Student: Which surface does this minibinder cover on its target, a GIY-YIG nuclease family protein from Streptomyces?

Target sequence, possibly a single domain: MTIHQGRTALYRLYNAEGKLLYIGISQNPDVRWGQHSTTKPWWGDVEERKVEWHETRPLAAAAEVASIEAEQPLWNSNHATRPTGDPDADALYEDHRRNLEEARALLPAVREQAAADLKAGATVSQLAKLTGLTPEYFRRIARAEGVERLRPPTVGKLKPEGEPS

Starting binder: SEKLEELIEFFEETVELAENQYKDIVQFIKQAKAEEGPSEEEMEQYIKVLNRMIHDYYEELGEVAFAYQLIVEELQ

Predicted structure:
């Protein structure tokens, strides 16, 4: 029976100015820090380390997720990239990433509404223009809903509201 | 050599961390199944934690590969 089975440290790494650089978890933080020292370019900036022990890895991982979301450490990336070191450029890149995440979060609602609108006679081109998504995105929805079979070509229309397409 | 022995020990410690992460992931899934899975209210948090554990595991596998590379370079 081992005393440390399952116990997992949550650690925080700070630079000399007190800026939070990185949050991680490990059952053996000394070994993990040795790994960082060989593979992380920012390791030389580390001045202070704080450790918080959790009884299990799932508890530590839950704390890690919550802490990264709340404390926004500089070098943690769920995107596997590190900042460039230029704060203005890095802020711009982070803003862009956040905007993409917000747009992606709307896609289930967009898909549901687009399926309804296609059934009601909206065109793929109209929906692409309204959303900034590709026509192919909406063609896939139309195929999945069977709309293409229900929409014969328009021939001889005299005054459509606007030209579809 | 003394350096090679140090690199092997570093490799072994790294592999142990990776193995423990794999075991903890499997146990986390098995425990959720034994408890009839997360409720609807708990599902989002369960997936977040599981995804984080898997992410950490893949990072550790990268460390294993790097530790192996150090040994290969020393043998040459």
């Amino acid at each position: 029976m081992t005393i440390h089975q399952g116990r997992t440290a949550l650690y925080r790494l700070y630079n000399a100015e007190g800026k939070l650089l990185y949050i991680g978890i490990s059952q053996n933080p000394d070994v993990r820090w040795g790994q960082h020292s060989t593979t992380k370019p920012w390791w030389g900036d580390v001045e202070e380390r704080k450790v918080e022990w959790h009884e299990t890895r799932p508890l530590a991982a839950a704390a890690e997720v919550a802490s990264i979301e709340a404390e926004q450490p500089l070098w943690n990336s769920n995107h596997a990239t590190r900042p460039t070191g230029d704060p203005d450029a890095d802020a711009l890149y982070e803003d862009h990433r956040r905007n993409l995440e917000e747009a992606r979060a709307l896609l289930p609602a967009v898909r549901e509404q687009a399926a309804a609108d296609l059934k009601a006679g909206a065109t793929v081109s109209q929906l692409a223009k309204l959303t900034g998504l590709t026509p192919e995105y909406f063609r896939r929805i139309a195929r999945a809903e069977g709309v293409e079979r229900l929409r014969p070509p328009t021939v001889g229309k005299l005054k459509p509201e606007g030209e579809p397409s | 050599s003394e350096k090679l022995e140090e690199l092997i020990e570093f490799f072994e410690e790294t592999v142990e961390l990776a193995e423990n992460q794999y075991k903890d992931i499997v146990q986390f899934i098995k425990q959720a199944k034994a408890e009839e899975g997360p409720s609807e209210e708990e599902m989002e948090q369960y997936i977040k934690v599981l995804n984080r554990m898997i992410h950490d595991y893949y990072e550790e596998l990268g460390e294993v590969a790097f530790a192996y590379q150090l040994i290969v370079e020393e043998l040459q």

Tutor: Its two helices cover the target's stretch from Q27 to K40 and the helix carrying R57, P58, E64, V65 and E69, a largely polar surface with small nonpolar patches. All structures here are computed, and every verdict on binding is a prediction rather than a measurement.

Student: Each step changes the parent sequence, the best binder so far. What comes of V49K+R52Q+M53L+F66I?

Tutor: The variant is expected to be a much weaker binder, with no reliable pose. In the parent, V49 and M53 rest on target P58, R52 pairs with target E64, and F66 touches target T39. Any of these replacements could be responsible.

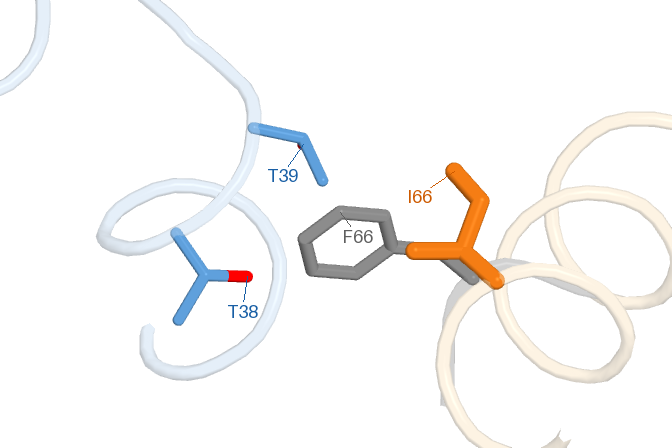
F66I near target T38 and T39, with the old side chain gray, the new one orange and target residues blue. Here and below, any dashes link polar atoms that lie close in one sampled model; some don't hold up in repeat predictions, and the text doesn't count them.

Student: And E13K+V49F?

Tutor: Much weaker binding is predicted, again without a dependable pose. Binder E13 lies against target V31, and V49 fits against target P58 and A62, where a phenyl ring may be too large.

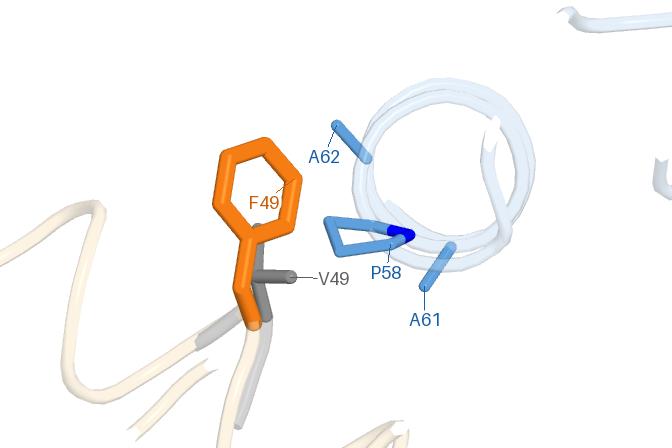
V49F with target P58, A61 and A62.

Student: What about N20L+E60W?

Tutor: Expect a far weaker binder that the model cannot place. The parent's N20 and E60 hydrogen-bond to target Q27 and Q35 respectively, and hydrophobic replacements may leave those amides unsatisfied.

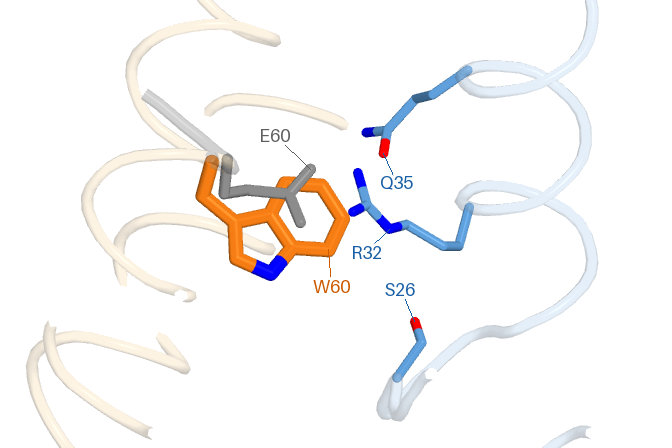
E60W with target R32 and Q35.

Student: How does F10S+T14L+E60D+E63V fare?

Tutor: It is expected to bind far more weakly, and its pose is uncertain. All four original residues touch target Q35, and E63 also bonds to target R32 and T39, which valine's side chain cannot do.

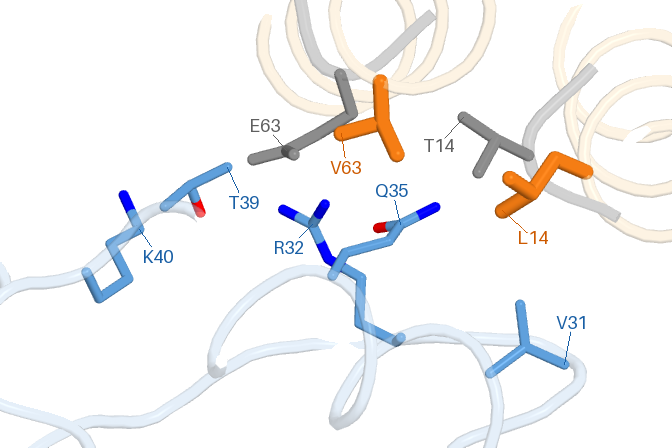
E63V and T14L with target R32, Q35 and T39.

Student: What happens with N20T+K48N?

Tutor: Predicted binding drops sharply, leaving no trustworthy pose. Threonine may fall short of target Q27, and asparagine lacks the charge for K48's salt bridge to target E69.

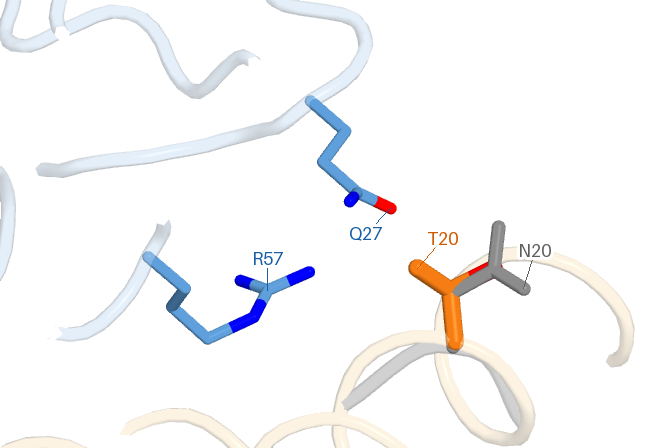
N20T with target Q27 and R57.

Student: And L7Y+F10L+T14G+D56N?

Tutor: This is expected to be a stronger binder, and it becomes the parent sequence. Binder D56 sits near the like charge of target E64, whereas N56 hydrogen-bonds to it, plausibly relieving repulsion. L10 keeps contact with target Q35 but not G34, G14 only grazes Q35 where threonine hydrogen-bonds, and position 7 has no lasting contact either way. As the pose shifts, binder E60 gains a salt bridge to target R32, and binder D24 loses its hydrogen bond to target Q27. No replacement can be credited alone.

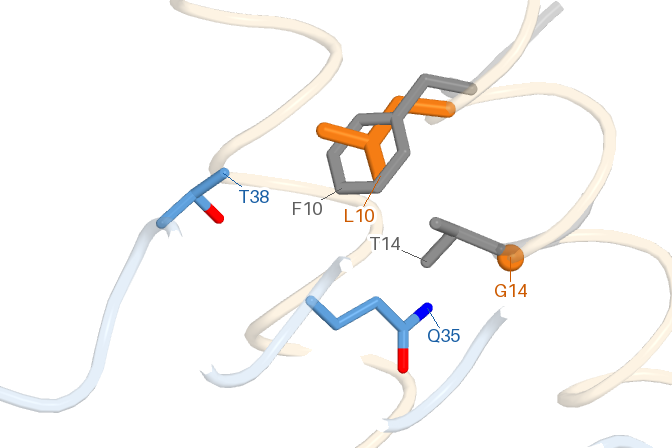
F10L and T14G with target Q35 and T38.

Student: From that parent, what does L17W+R52A do?

Tutor: A much weaker binder is expected, with no settled pose. Tryptophan may crowd target V31, where L17 sits, while alanine gives up R52's salt bridge to target E64 and its reach across A61 and V65.

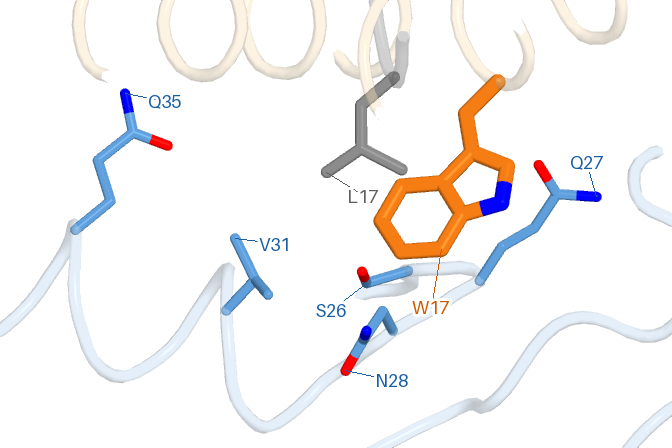
L17W with target Q27, N28 and V31.

Student: How about N20M+Y22F+E63Q+F66H?

Tutor: Expected binding is about the same, so the parent stays. In a shifted pose, M20 leans on target Q27 instead of hydrogen-bonding, so that bond looks dispensable. Q63 loses the salt bridge to target R32 but still bonds to T39, and H66 adds a hydrogen bond to the backbone of target T38. Binder position 22 stays out of contact. Gains and losses may cancel.

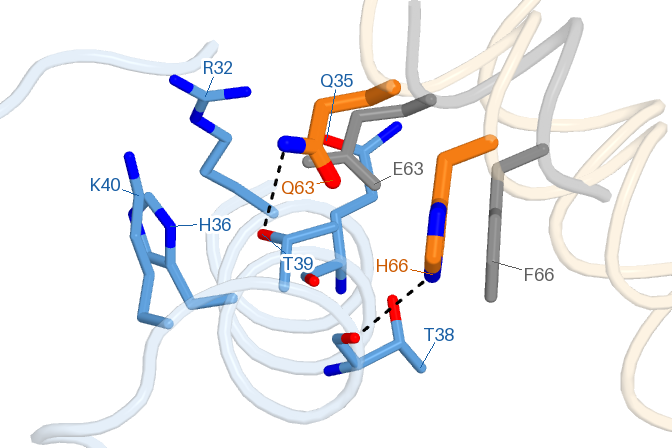
E63Q and F66H with target R32, Q35, T38 and T39.

Student: And L17A+L50H+Y57R+E59D?

Tutor: That should be a far weaker binder, and the model finds no convincing placement. Alanine offers target V31 less surface, and aspartate may not reach target Y22 and R32 as E59 does. Binder L50 and Y57 make no regular target contact, though replacing them could disturb the fold.

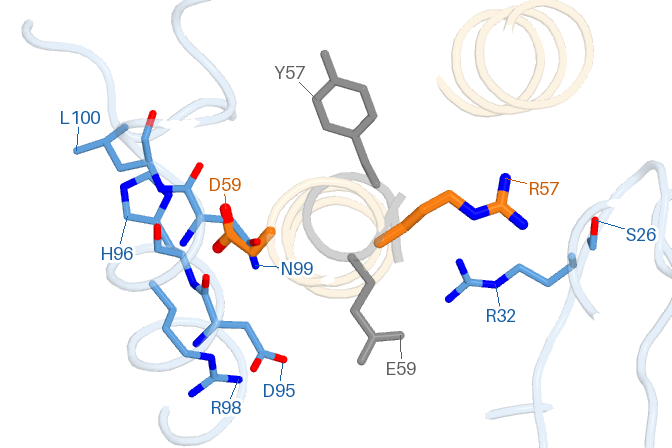
E59D and Y57R with target R32, D95 and R98.

Student: What of A18F+K33L+E63N+F66T?

Tutor: It is expected to be much weaker, though it adopts a shifted pose. N63 hydrogen-bonds to target Q35 but loses R32 and T39, T66 still touches target T39, and binder E59 gains a salt bridge to target K40. Binder positions 18 and 33 remain off the interface. These contacts don't readily explain so large a drop.

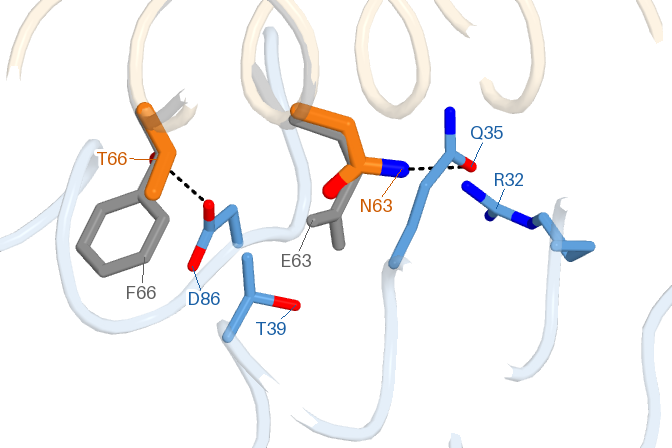
E63N and F66T with target R32, Q35 and T39.

Student: What does Y22Q+V26Y+F28W+N56K give?

Tutor: A far weaker binder in the prediction, with no reliable pose. Binder F28's contact with target P58 and N56's bond to target E64 are both at stake, while binder Y22 and V26 have no steady partners. Lysine might seem suited to E64, but its effect can't be separated out.

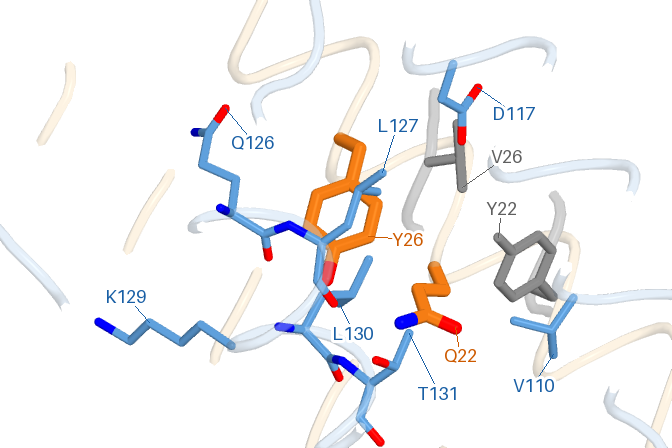
Y22Q and V26Y with target Q126, L127 and L130.

Student: And K30D+K33R?

Tutor: No real change in binding is expected, and the parent is kept. The pose moves, but neither position holds a target contact before or after.

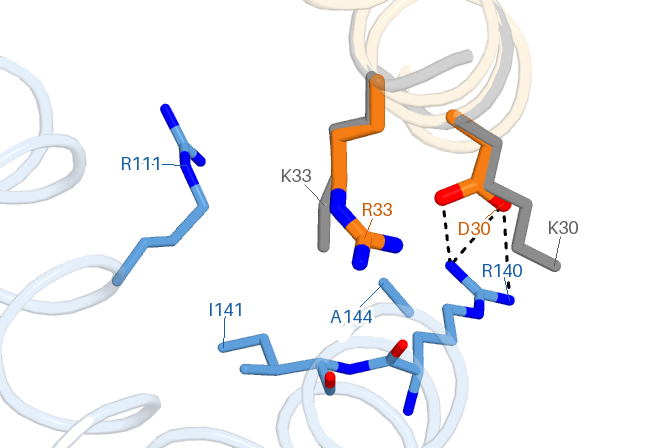
K30D and K33R with target R111 and R140.

Student: What about R52V+E59M?

Tutor: The prediction is a much weaker binder whose placement is unresolved. The parent's salt bridges from R52 to target E64 and from E59 to target R32 cannot form with these uncharged side chains, a likely cost.

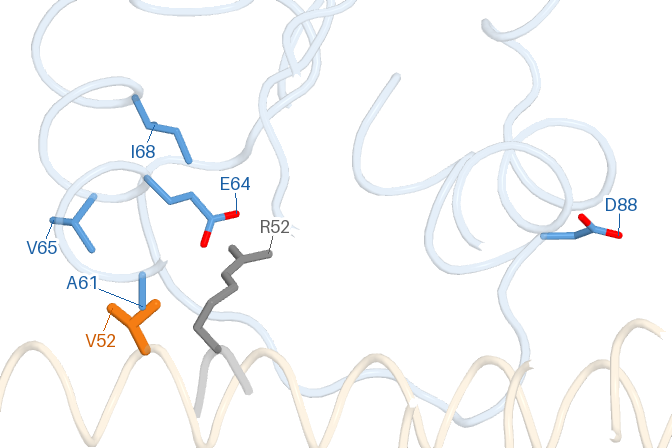
R52V with target A61, E64 and V65.

Student: How does L10F+K33S compare?

Tutor: It is expected to bind about as well as the parent, which stays. F10 reaches target G34 and T38 as well as Q35, but binder K48 slips off target V65 as the pose shifts. Position 33 remains out of contact. Leucine and phenylalanine both seem acceptable at 10.

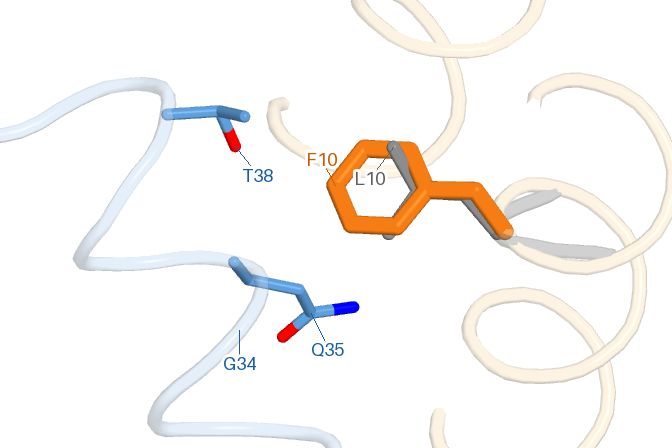
L10F with target G34, Q35 and T38.

Student: And Q21Y+V26Y+V49F+E60F?

Tutor: Binding is predicted to be far weaker, with no credible pose. Rings replace Q21 beside target R57, V49 beside target P58 and A62, and E60, which bonds to target R32 and Q35. Binder V26 has no steady contact. Crowding and lost polar bonds could both contribute.

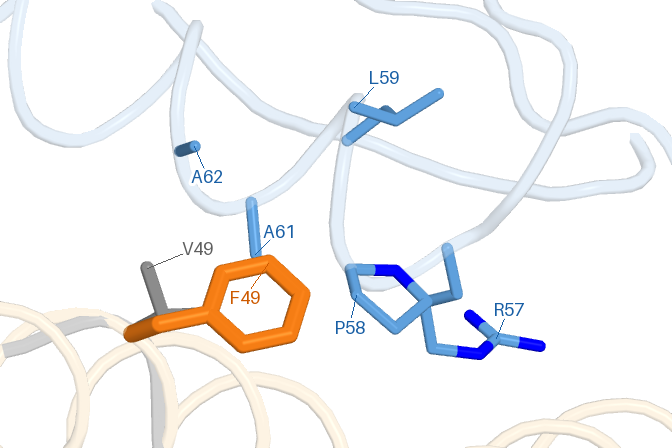
V49F with target P58, A61 and A62.

Student: What follows from L10I+D24Y+E59N+L61A?

Tutor: Expect a much weaker binder, lacking a defined pose. The charges that pair D24 with target R57 and E59 with target R32 disappear. Isoleucine may also fit target Q35 differently, while binder L61 is outside the interface.

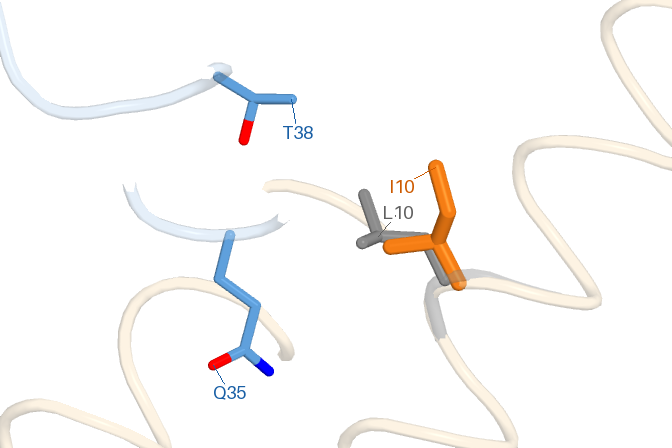
L10I with target Q35 and T38.

Student: And E6F+E63S?

Tutor: A stronger binder is expected, and it becomes the parent sequence. E6 has no steady contact, but F6 lies on target G34, whose lack of a side chain may leave room for a ring. S63 swaps the salt bridge to target R32 for a hydrogen bond, keeps Q35 and lets go of T39. The pose shifts, bringing L10 onto target G34 and L17 onto target Q27 and N28, while binder E60 loses its bridge to R32. Broader packing may explain the gain, but neither replacement is tested alone.

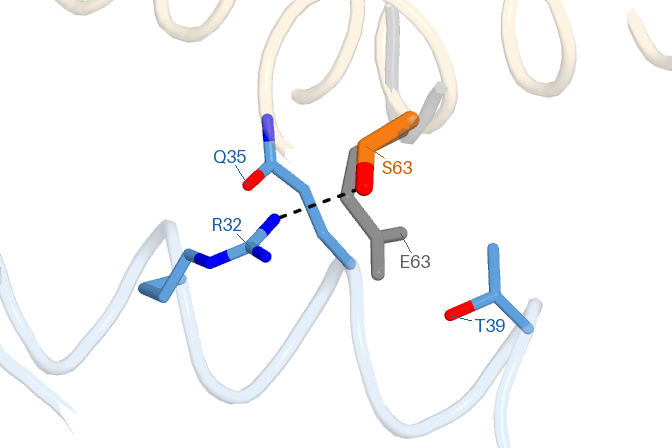
E63S with target R32, Q35 and T39.

Student: What does G14H+I25W+E41R+E42T do?

Tutor: It is expected to be a far weaker binder, with no dependable pose. Binder G14 just brushes target V31 and Q35, so histidine may not fit. The other replaced residues have no lasting target contacts.

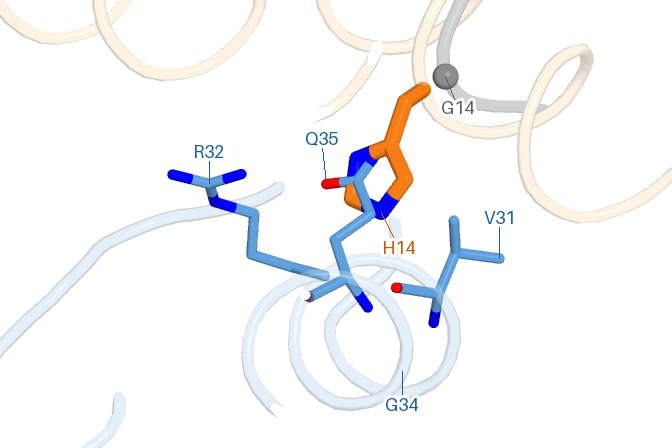
G14H with target V31, G34 and Q35.

Student: Which design is best overall?

Tutor: The one carrying E6F+L7Y+F10L+T14G+D56N+E63S, expected to be a stronger binder than the start, with a confidently modelled interface.

Its sequence: SEKLEFYIELFEEGVELAENQYKDIVQFIKQAKAEEGPSEEEMEQYIKVLNRMIHNYYEELGSVAFAYQLIVEELQ

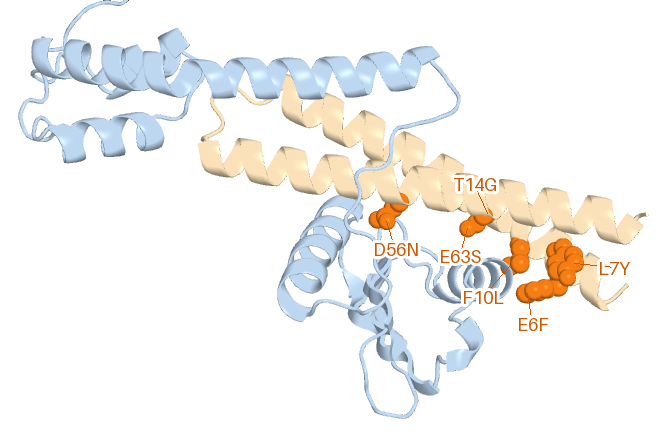
The final complex, with the target pale blue, the binder pale orange and side chains that differ from the start as orange spheres.

Student: So what does this target want from a binder?

Tutor: The predictions favor nonpolar side chains at binder 6, 10 and 17 over target G34, Q35 and V31, with a small residue at 14. Binder F28, V49 and M53 cover target P58, and F66 and L70 rest on target T38.

They also favor matched charges: binder D24 with target R57, K48 with target E69, R52 with target E64, and E59 with target K40 or, in earlier poses, R32. Neutral N56 suits target E64, binder E60 hydrogen-bonds to target Q35, and position 63 can do without a charge, as serine or glutamine.

They argue against an acid facing target E64, bulk at binder 14 or 49, and replacing binder L17, R52, E59 or E60. Since replacements always come in groups, these preferences are inferred from patterns rather than established one position at a time.